The binder in this series, a nanobody, covers a surface of strands, loops and a short stretch of helix on a DUF2922 domain-containing protein from Lactobacillales. Leucines and aromatic rings make part of that surface hydrophobic, and the loops also carry several acidic residues.

The target sequence, which may be one domain of the protein, is: MRVLCLIEKVEGNQITLYNPETQNNITLSVPDDEIDIYESALKEAEDESLFVDGFNEPAFALVYYDTETENISFEGE

The starting nanobody is: QLQLVESGGGLVQAGGSMRLSCAASRNINNDAVEWHRQAPGKQRELVAKIFGWVAKYADSVKGRFTISRDNTKNTVYLQMNSLKVEDTAVYYCAAYDYPSNEEYWGQGTQVTVSS

The predicted pose of the binder on its target:
């Protein structure tokens, strides 16, 4: 079952997700070659403004978390 | 289906405050809830949005408006402080439901700021 989660932080090779339905955090280890993708998503979403430098900012750093496989994916993956 | 009903609009003097409410017919835990506004002769613009505990704002309202939610009432609020004449618009509540990819809109509430 896939659950939509917010990326709360990325530290080293660990990612912390917040599940708004359960209001719980989940910490997972991710492959080293995926760290930059998650860090970029979080940094782009950390500004509380809808716009930065004349461009729309991504509003939320969201991923899907599969509770059975423990895999993380972006929409459409 | 999701129904959204806005309330709380009206007439207020510049510098004043007003709180809008958006009541949902079901829980909106997995929805991004947005406030939009449309002034006469202008295109509708996104004002604020919230998902979970994370809120975002248009630059024109940042520091003056606050979006929040009450989980027990399935309701999202827009607290508007330091109101300006240019905030005069019809304010719409909208929800994007991530599981279904459906978008829902309320009917709007008029906010009029007089100088």
């Amino acid at each position: 079952m896939r659950v939509l989660c917010l990326i709360e932080k990325v530290e080293g090779n660990q990612i912390t997700l917040y599940n708004p339905e359960t209001q719980n955090n989940i910490t997972l280890s991710v492959p080293d070659d995926e760290i930059d993708i998650y860090e970029s998503a979080l940094k782009e979403a950390e500004d509380e403004s809808l716009f930065v430098d004349g461009f729309n900012e991504p509003a939320f750093a969201l991923v899907y978390y599969d509770t059975e496989t423990e895999n993380i994916s972006f929409e459409g993956e | 289906q999701l129904q959204l009903v806005e309330s709380g609009g009206g007439l207020v003097q510049a510098g004043g405050s007003m709180r809008l409410s958006c009541a949902a017919s079901r829980n909106i835990n997995n929805d991004a809830v947005e406030w939009h506004r449309q002034a006469p002769g202008k295109q509708r613009e996104l004002v604020a949005k919230i998902f979970g505990w994370v809120a975002k704002y248009a630059d024109s309202v940042k520091g003056r408006f606050t979006i929040s939610r009450d989980n027990t009432k399935n309701t999202v609020y827009l607290q508007m402080n330091s109101l300006k004449v240019e905030d005069t618009a019809v304010y719409y509540c909208a929800a994007y439901d991530y599981p279904s990819n459906e978008e829902y809109w309320g009917q709007g509430t008029q906010v009029t700021v007089s100088s």

None of these binders has been made or tested; all structures and binding effects are predictions. Residues are numbered sequentially along each chain, without an antibody numbering scheme. Each variant is built on the baseline, the best design up to that point, and compared with it.

How would you rate N30S in CDR1 together with S100T in CDR3? Beneficial, by prediction. The binder's Asn30 hydrogen-bonds to target Glu21, whereas the shorter Ser30 simply rests against it. Position 100 makes no lasting contact as either serine or threonine. These contacts do not explain the gain, and neither mutation can be credited alone. Both enter the baseline.

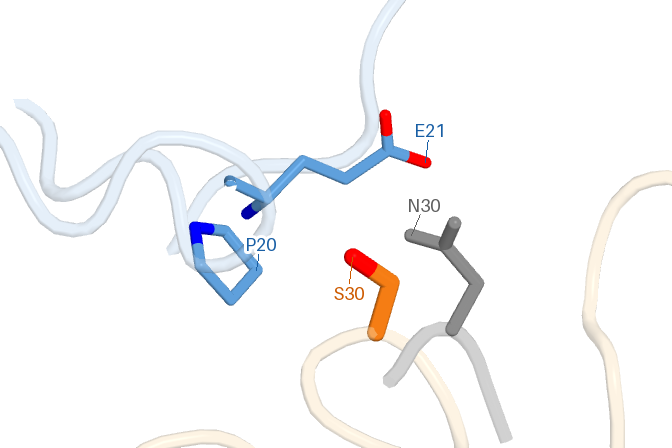
N30S is shown beside target Pro20 and Glu21, with the old side chain in gray, the new one in orange and target residues in blue. In every panel, a dashed line is a polar contact in that particular model; only those that persist from model to model count as bonds in the text.

Would Y98T in CDR3 be a gain or a loss for binding? A large predicted loss. The binder's Tyr98 lies against Leu4 and Leu62 on the target's strands, and with threonine there the binder cannot be placed reliably. A short, branched side chain probably cannot cover the leucines as a ring does. Tyr98 stays.

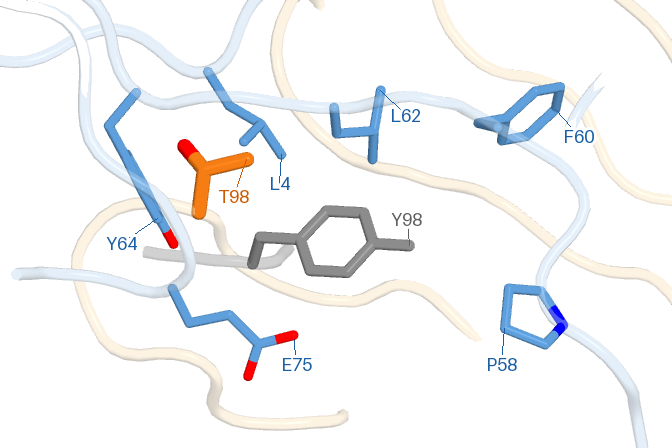
Y98T is shown with target residues including Leu4, Phe60 and Leu62.

Would you expect K49F and Y57F, both in CDR2, to help the binder engage the target? No, they are predicted to hinder it severely. In the baseline, Lys49 touches target Pro58 and Phe60, while the backbone of Tyr57 hydrogen-bonds to that of target Glu48 and Leu50. The variant has no dependable binding arrangement and is set aside. This pair alone cannot tell us which mutation is responsible.

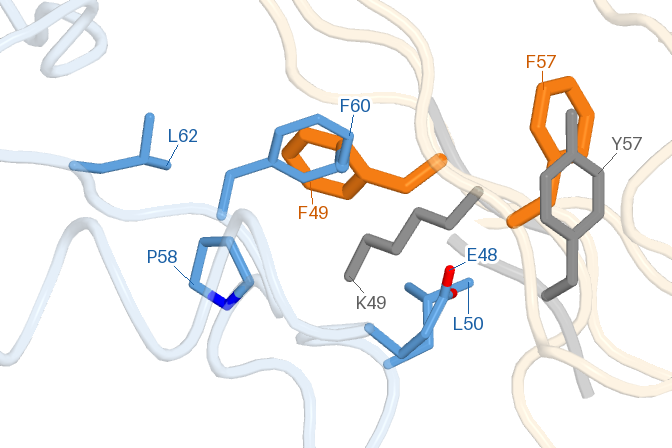
K49F and Y57F are shown with target Glu48, Leu50, Pro58, Phe60 and Leu62.

How does K49F rate on its own? Very harmful, the prediction says. Again the binder's placement is uncertain, so this mutation suffices for a large loss. Phenylalanine might seem suited to target Pro58 and Phe60, but lysine also offers hydrocarbon surface, and its flexible chain may fit where a rigid ring cannot. The baseline keeps Lys49.

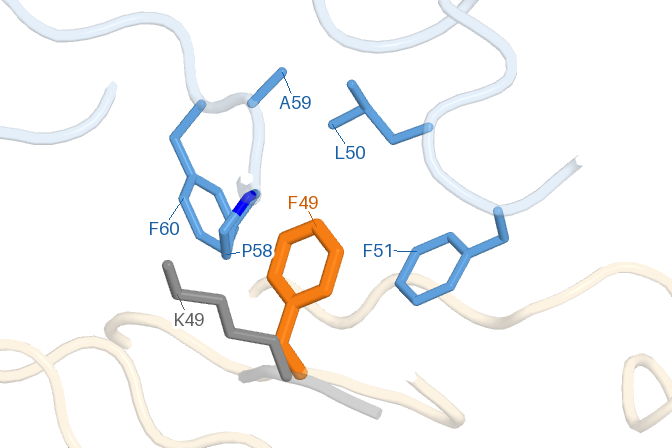
K49F is shown with target Leu50, Phe51, Pro58, Ala59 and Phe60.

Is I50M in CDR2 a gain or a loss? A predicted gain. Isoleucine and methionine alike only graze target Phe60, but elsewhere the binder's Asn71 gains a hydrogen bond to target Gln23. The benefit may be indirect, with the unbranched methionine letting the nanobody settle a little differently. Met50 joins the baseline.

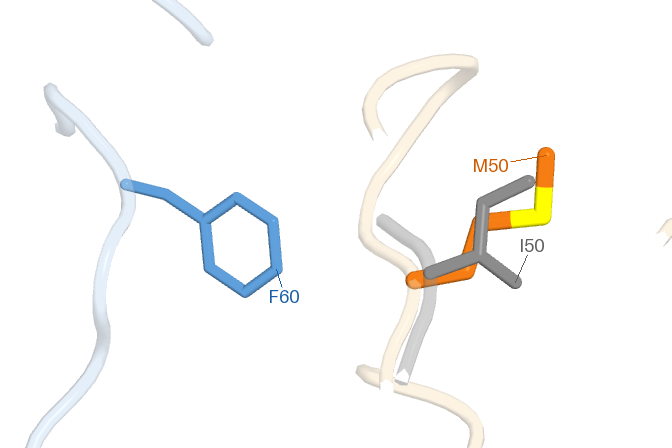
I50M is shown beside target Phe60.

Should Y57F alone help engagement? No, it is expected to hinder it greatly. The binder adopts a different pose, in which Phe57 meets target Phe60 instead of pairing its backbone with target Glu48 and Leu50. The mutation removes only a hydroxyl and leaves the backbone atoms intact, so the contacts do not show why the pairing goes. Tyr57 is retained.

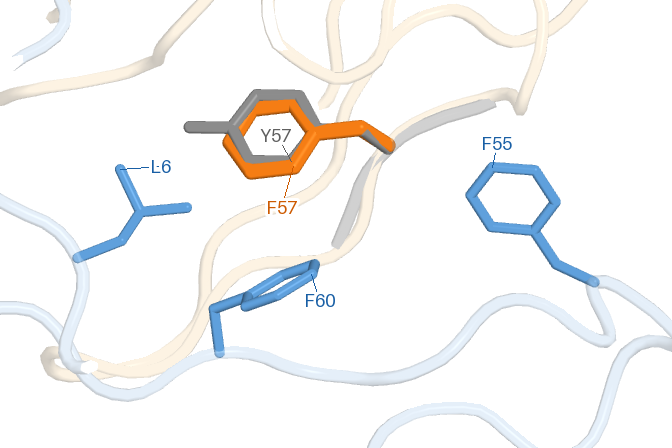
Y57F is shown with target Leu6, Phe55 and Phe60.

What rating would you give Y57W? Very harmful, as modelled. No trustworthy pose emerges to show whether the backbone bonds to target Glu48 and Leu50 survive. Since both a smaller and a larger aromatic fare badly, tyrosine's particular shape and hydroxyl may help position this stretch of the binder. The baseline is unchanged.

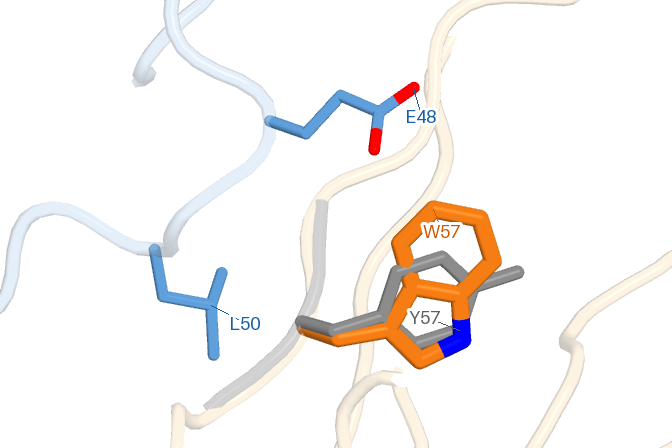
Y57W is shown with target Glu48 and Leu50.

Would binding gain or lose from K56F in CDR2? It is predicted to lose. The binder's Lys56 hydrogen-bonds to the backbone of target Ala45, Asp47 and Ala59, and lies along Glu48, Ser49, Leu50, Ala59 and Phe60. Phe56 contacts target Pro58 and Phe60, but its ring cannot donate those bonds. The binder also loses the Tyr57 backbone pairing and the contact of its Leu46 with target Leu50.

In exchange, Leu46 meets target Glu57, and the binder's Lys49 forms a salt bridge with Glu57 and a hydrogen bond to the backbone of target Pro58. These apparently do not compensate, and Lys56 stays.

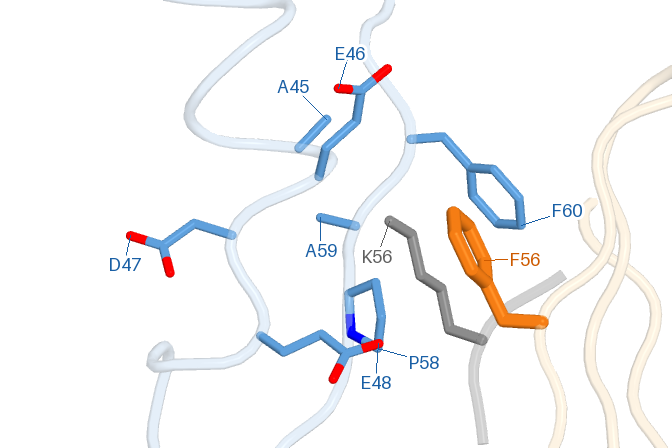
K56F is shown with target residues including Ala45, Asp47, Pro58, Ala59 and Phe60.

Would you expect N29F in CDR1, combined with Y98N, to help? No, the pair is predicted to hinder binding. The binder's Asn29 skims target Pro20 and Gln23, and Phe29 adds only a faint touch on Glu21. Asn98 still contacts target Leu4 and hydrogen-bonds to its backbone, but gives up Leu62.

The pose shifts: the binder's Ser30 reaches target Pro20, its Leu46 trades target Leu50 for Pro58, and its Lys49 bonds to the Pro58 backbone. Binder Trp53 loses both its packing and its hydrogen bonding with target Tyr18. Reduced aromatic packing is a plausible cause, though the mutations cannot be separated here. Neither is kept.

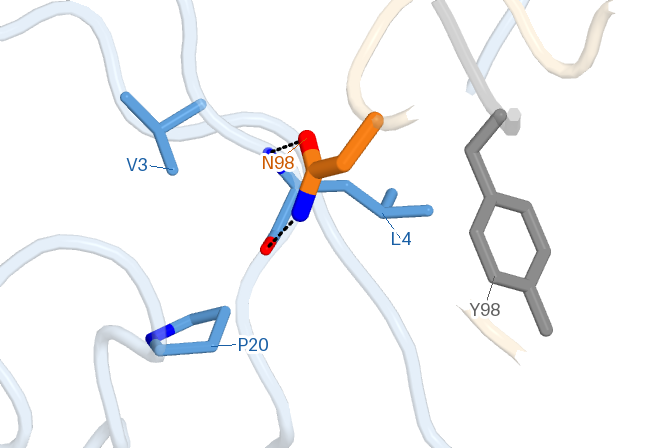
Y98N is shown with target Val3, Leu4 and Pro20.

How would you judge N29W? Very harmful, according to the prediction. Trp29 presses on target Gln23, which Asn29 only brushes, and the binder shifts. Its Ser30 gains contact with target Pro20, its Leu46 moves from target Leu50 to target Phe51, and its Lys62 forms a salt bridge with target Glu48. Meanwhile, the binder's own Phe51 leaves target Leu4, and Trp53 loses its hydrogen bond to target Tyr18. Bulk at this edge may pull the binder out of a better fit, so Asn29 remains.

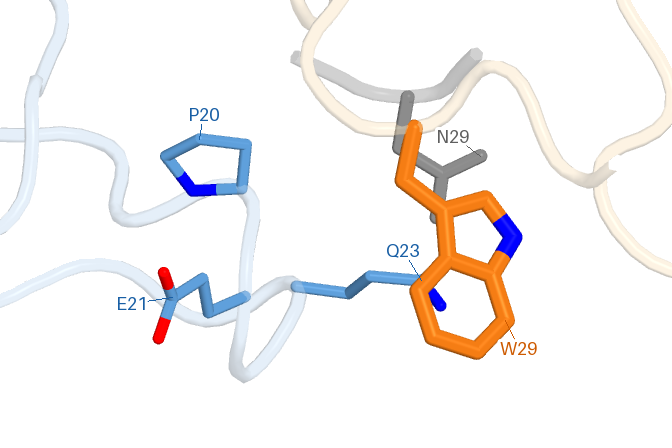
N29W is shown with target Pro20, Glu21 and Gln23.

Is K56S a gain or a loss? A large computed loss. Serine keeps none of lysine's steady contacts with the target. The pose shifts, Tyr57 loses its backbone pairing, and the binder's Asp59 loses its hydrogen bond to target Ser49. Serine can donate a hydrogen bond but is probably too short here. Taken with K56F, this suggests that the site needs both reach and a donor at the tip, and the baseline keeps lysine.

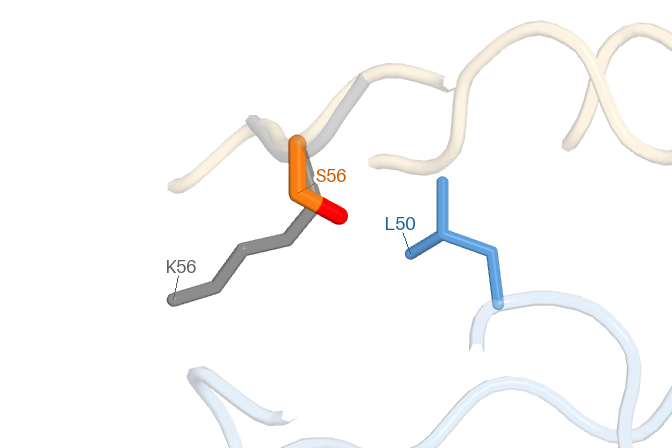
K56S is shown with target Leu50.

Should A55R in CDR2 help the binder engage? No, it is predicted to hinder it badly. Ala55 lightly touches target Glu48, so you might anticipate a salt bridge, yet Arg55 finds no stable partner on the target. The hydrogen bonds from binder Trp53 to target Tyr18 and from binder Asp59 to target Ser49 also disappear. The long side chain may disturb its neighbors, and Ala55 stays.

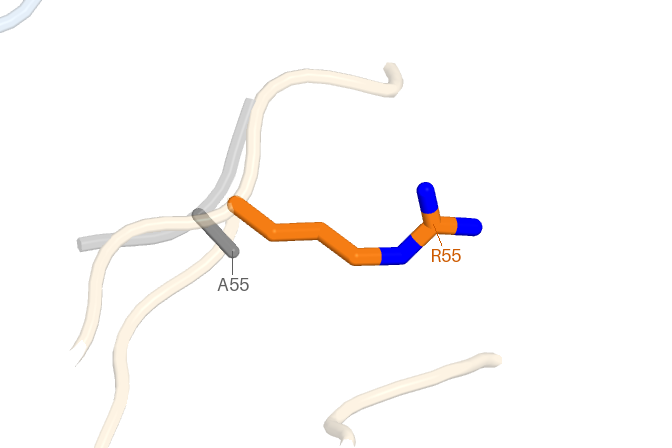
A55R is shown with no target residue near enough to be drawn.

How does G52A in CDR2 rate? Beneficial, as computed. Gly52 scarcely reaches target Tyr18, whereas alanine's methyl group sits against it. The neighboring binder Trp53 gains packing with target Leu6 and Glu8, although its hydrogen bond to Tyr18 goes, as does the one from binder Asn71 to target Gln23. Closer packing on the strands seems to outweigh those bonds. Ala52 is carried into the baseline.

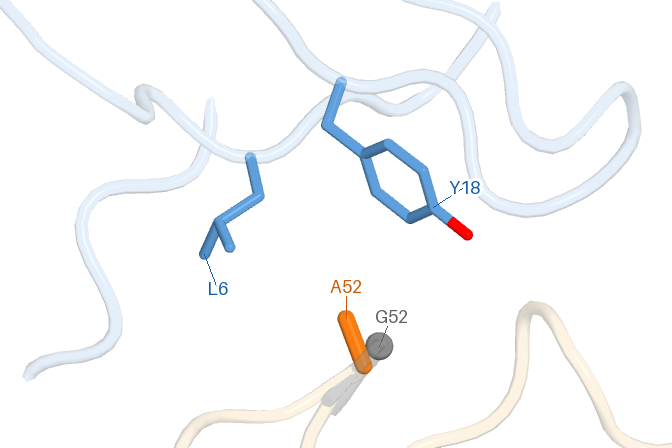
G52A is shown with target Leu6 and Tyr18.

Would V54I in CDR2 be a gain or a loss? Neither one, as predicted binding is about the same. Both side chains lie against target Leu6 and Phe60, so this hydrophobic spot appears to accept an extra carbon without rewarding it. The baseline keeps Val54.

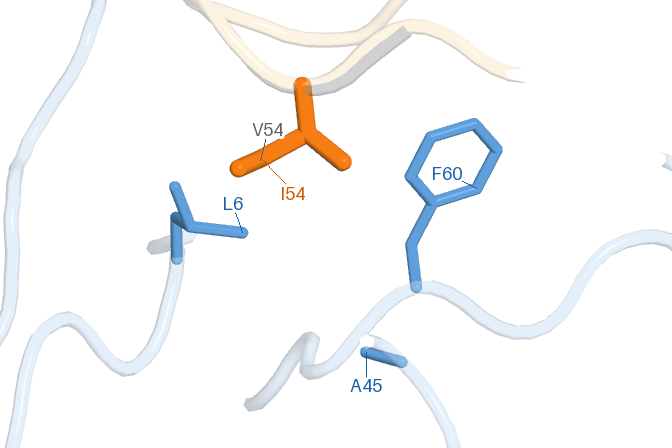
V54I is shown with target Leu6, Ala45 and Phe60.

Would you expect Y98F to help? No, the prediction is that it hinders binding. Phe98 holds on to target Leu4 but loses Leu62, as Asn98 does. Tyrosine shows no steady hydrogen bond to the target here, so its hydroxyl may instead extend or orient the side chain to span both leucines. Tyr98 stays.

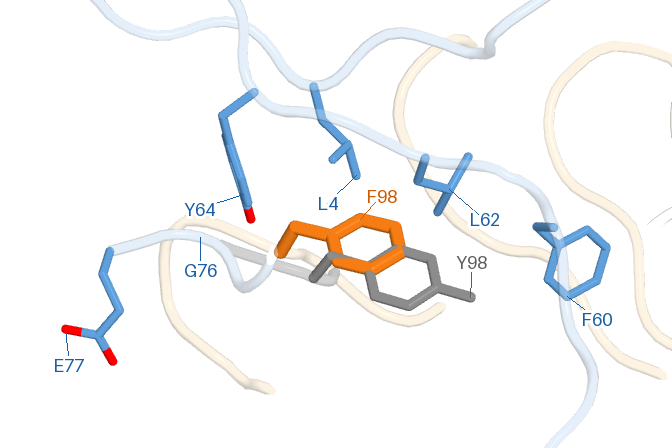
Y98F is shown with target residues including Leu4, Leu62 and Tyr64.

What is your rating of Y96H in CDR3? Neutral, by prediction. Neither tyrosine nor histidine makes a persistent contact with the target, which fits the lack of a clear effect. The mutation is not carried forward.

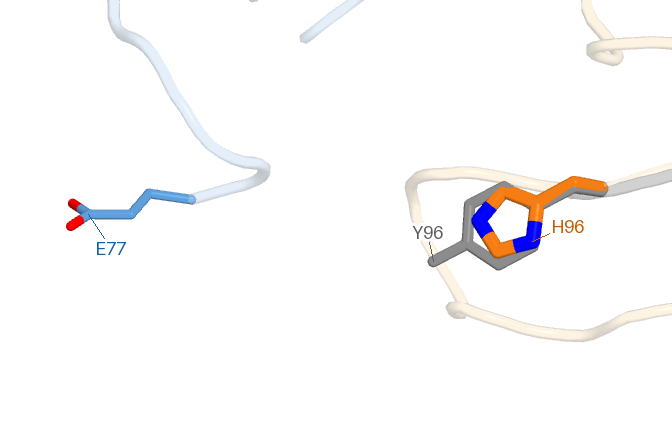
Y96H is shown with target Glu77.

Does binding gain or lose with S30M? It loses, as modelled. In the current baseline, Ser30 only brushes target Pro20 and Glu21, while Met30 makes fuller contact with both. The added contact does not explain the loss, though a long nonpolar side chain may be a poor neighbor for a charged loop residue. Ser30 remains.

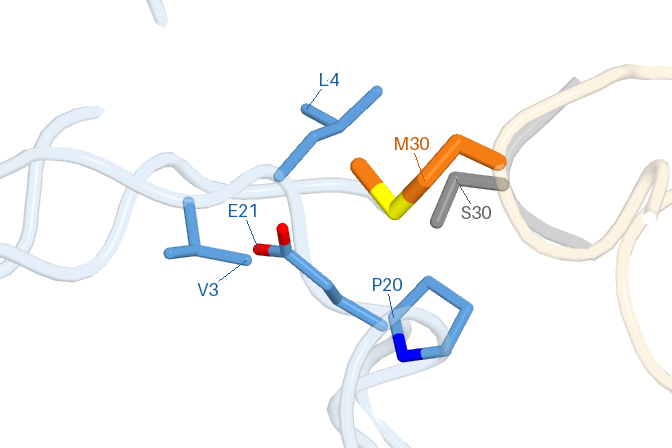
S30M is shown with target Val3, Leu4, Pro20 and Glu21.

The best design overall carries N30S, I50M, G52A and S100T. It is predicted to bind far better than the start, and its interface is modelled with confidence.

Its sequence is: QLQLVESGGGLVQAGGSMRLSCAASRNINSDAVEWHRQAPGKQRELVAKMFAWVAKYADSVKGRFTISRDNTKNTVYLQMNSLKVEDTAVYYCAAYDYPTNEEYWGQGTQVTVSS

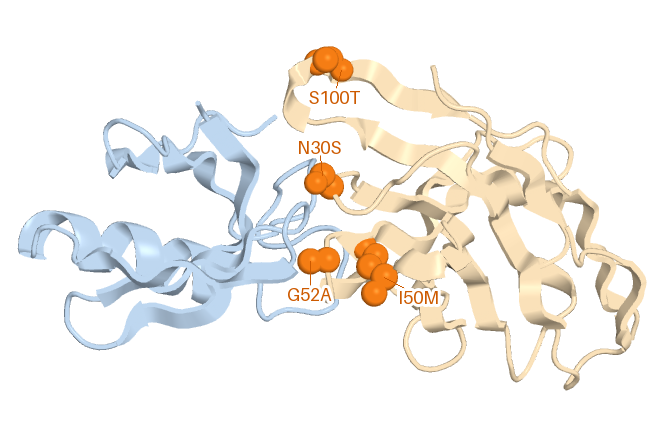
The final complex is shown with the target in pale blue, the binder in pale orange and the side chains that differ from the start as orange spheres.

Against this target, the predictions favor a binder that covers the hydrophobic patch while hydrogen-bonding to the nearby backbone, mostly through CDR2. The binder's Phe51 spreads over target Leu4, Leu6, Pro20, Phe60 and Leu62, and its Trp53 over Leu6, Glu8 and Tyr18, though neither aromatic is varied here. Alanine is preferred to glycine at position 52, and valine or isoleucine serves at 54. In CDR3, position 98 favors tyrosine, the only residue tried there that is seen to span target Leu4 and Leu62.

Along the target's loops, the predictions favor lysine at binder position 56 to reach the backbone of target Ala45, Asp47 and Ala59, and tyrosine at 57, where the main chain pairs with target Glu48 and Leu50. Flexible side chains are preferred at 49 and 50, lysine and methionine respectively. The binder's framework adds Leu46 against target Leu50, and Asp59 and Lys62 bonded to target Ser49.

The changes to avoid, by these predictions, are replacing the binder's Lys49, Lys56, Tyr57 or Tyr98, even by a swap as mild as tyrosine to phenylalanine, and adding bulk at positions 29, 30 or 55, where small side chains that hardly meet the target fare better.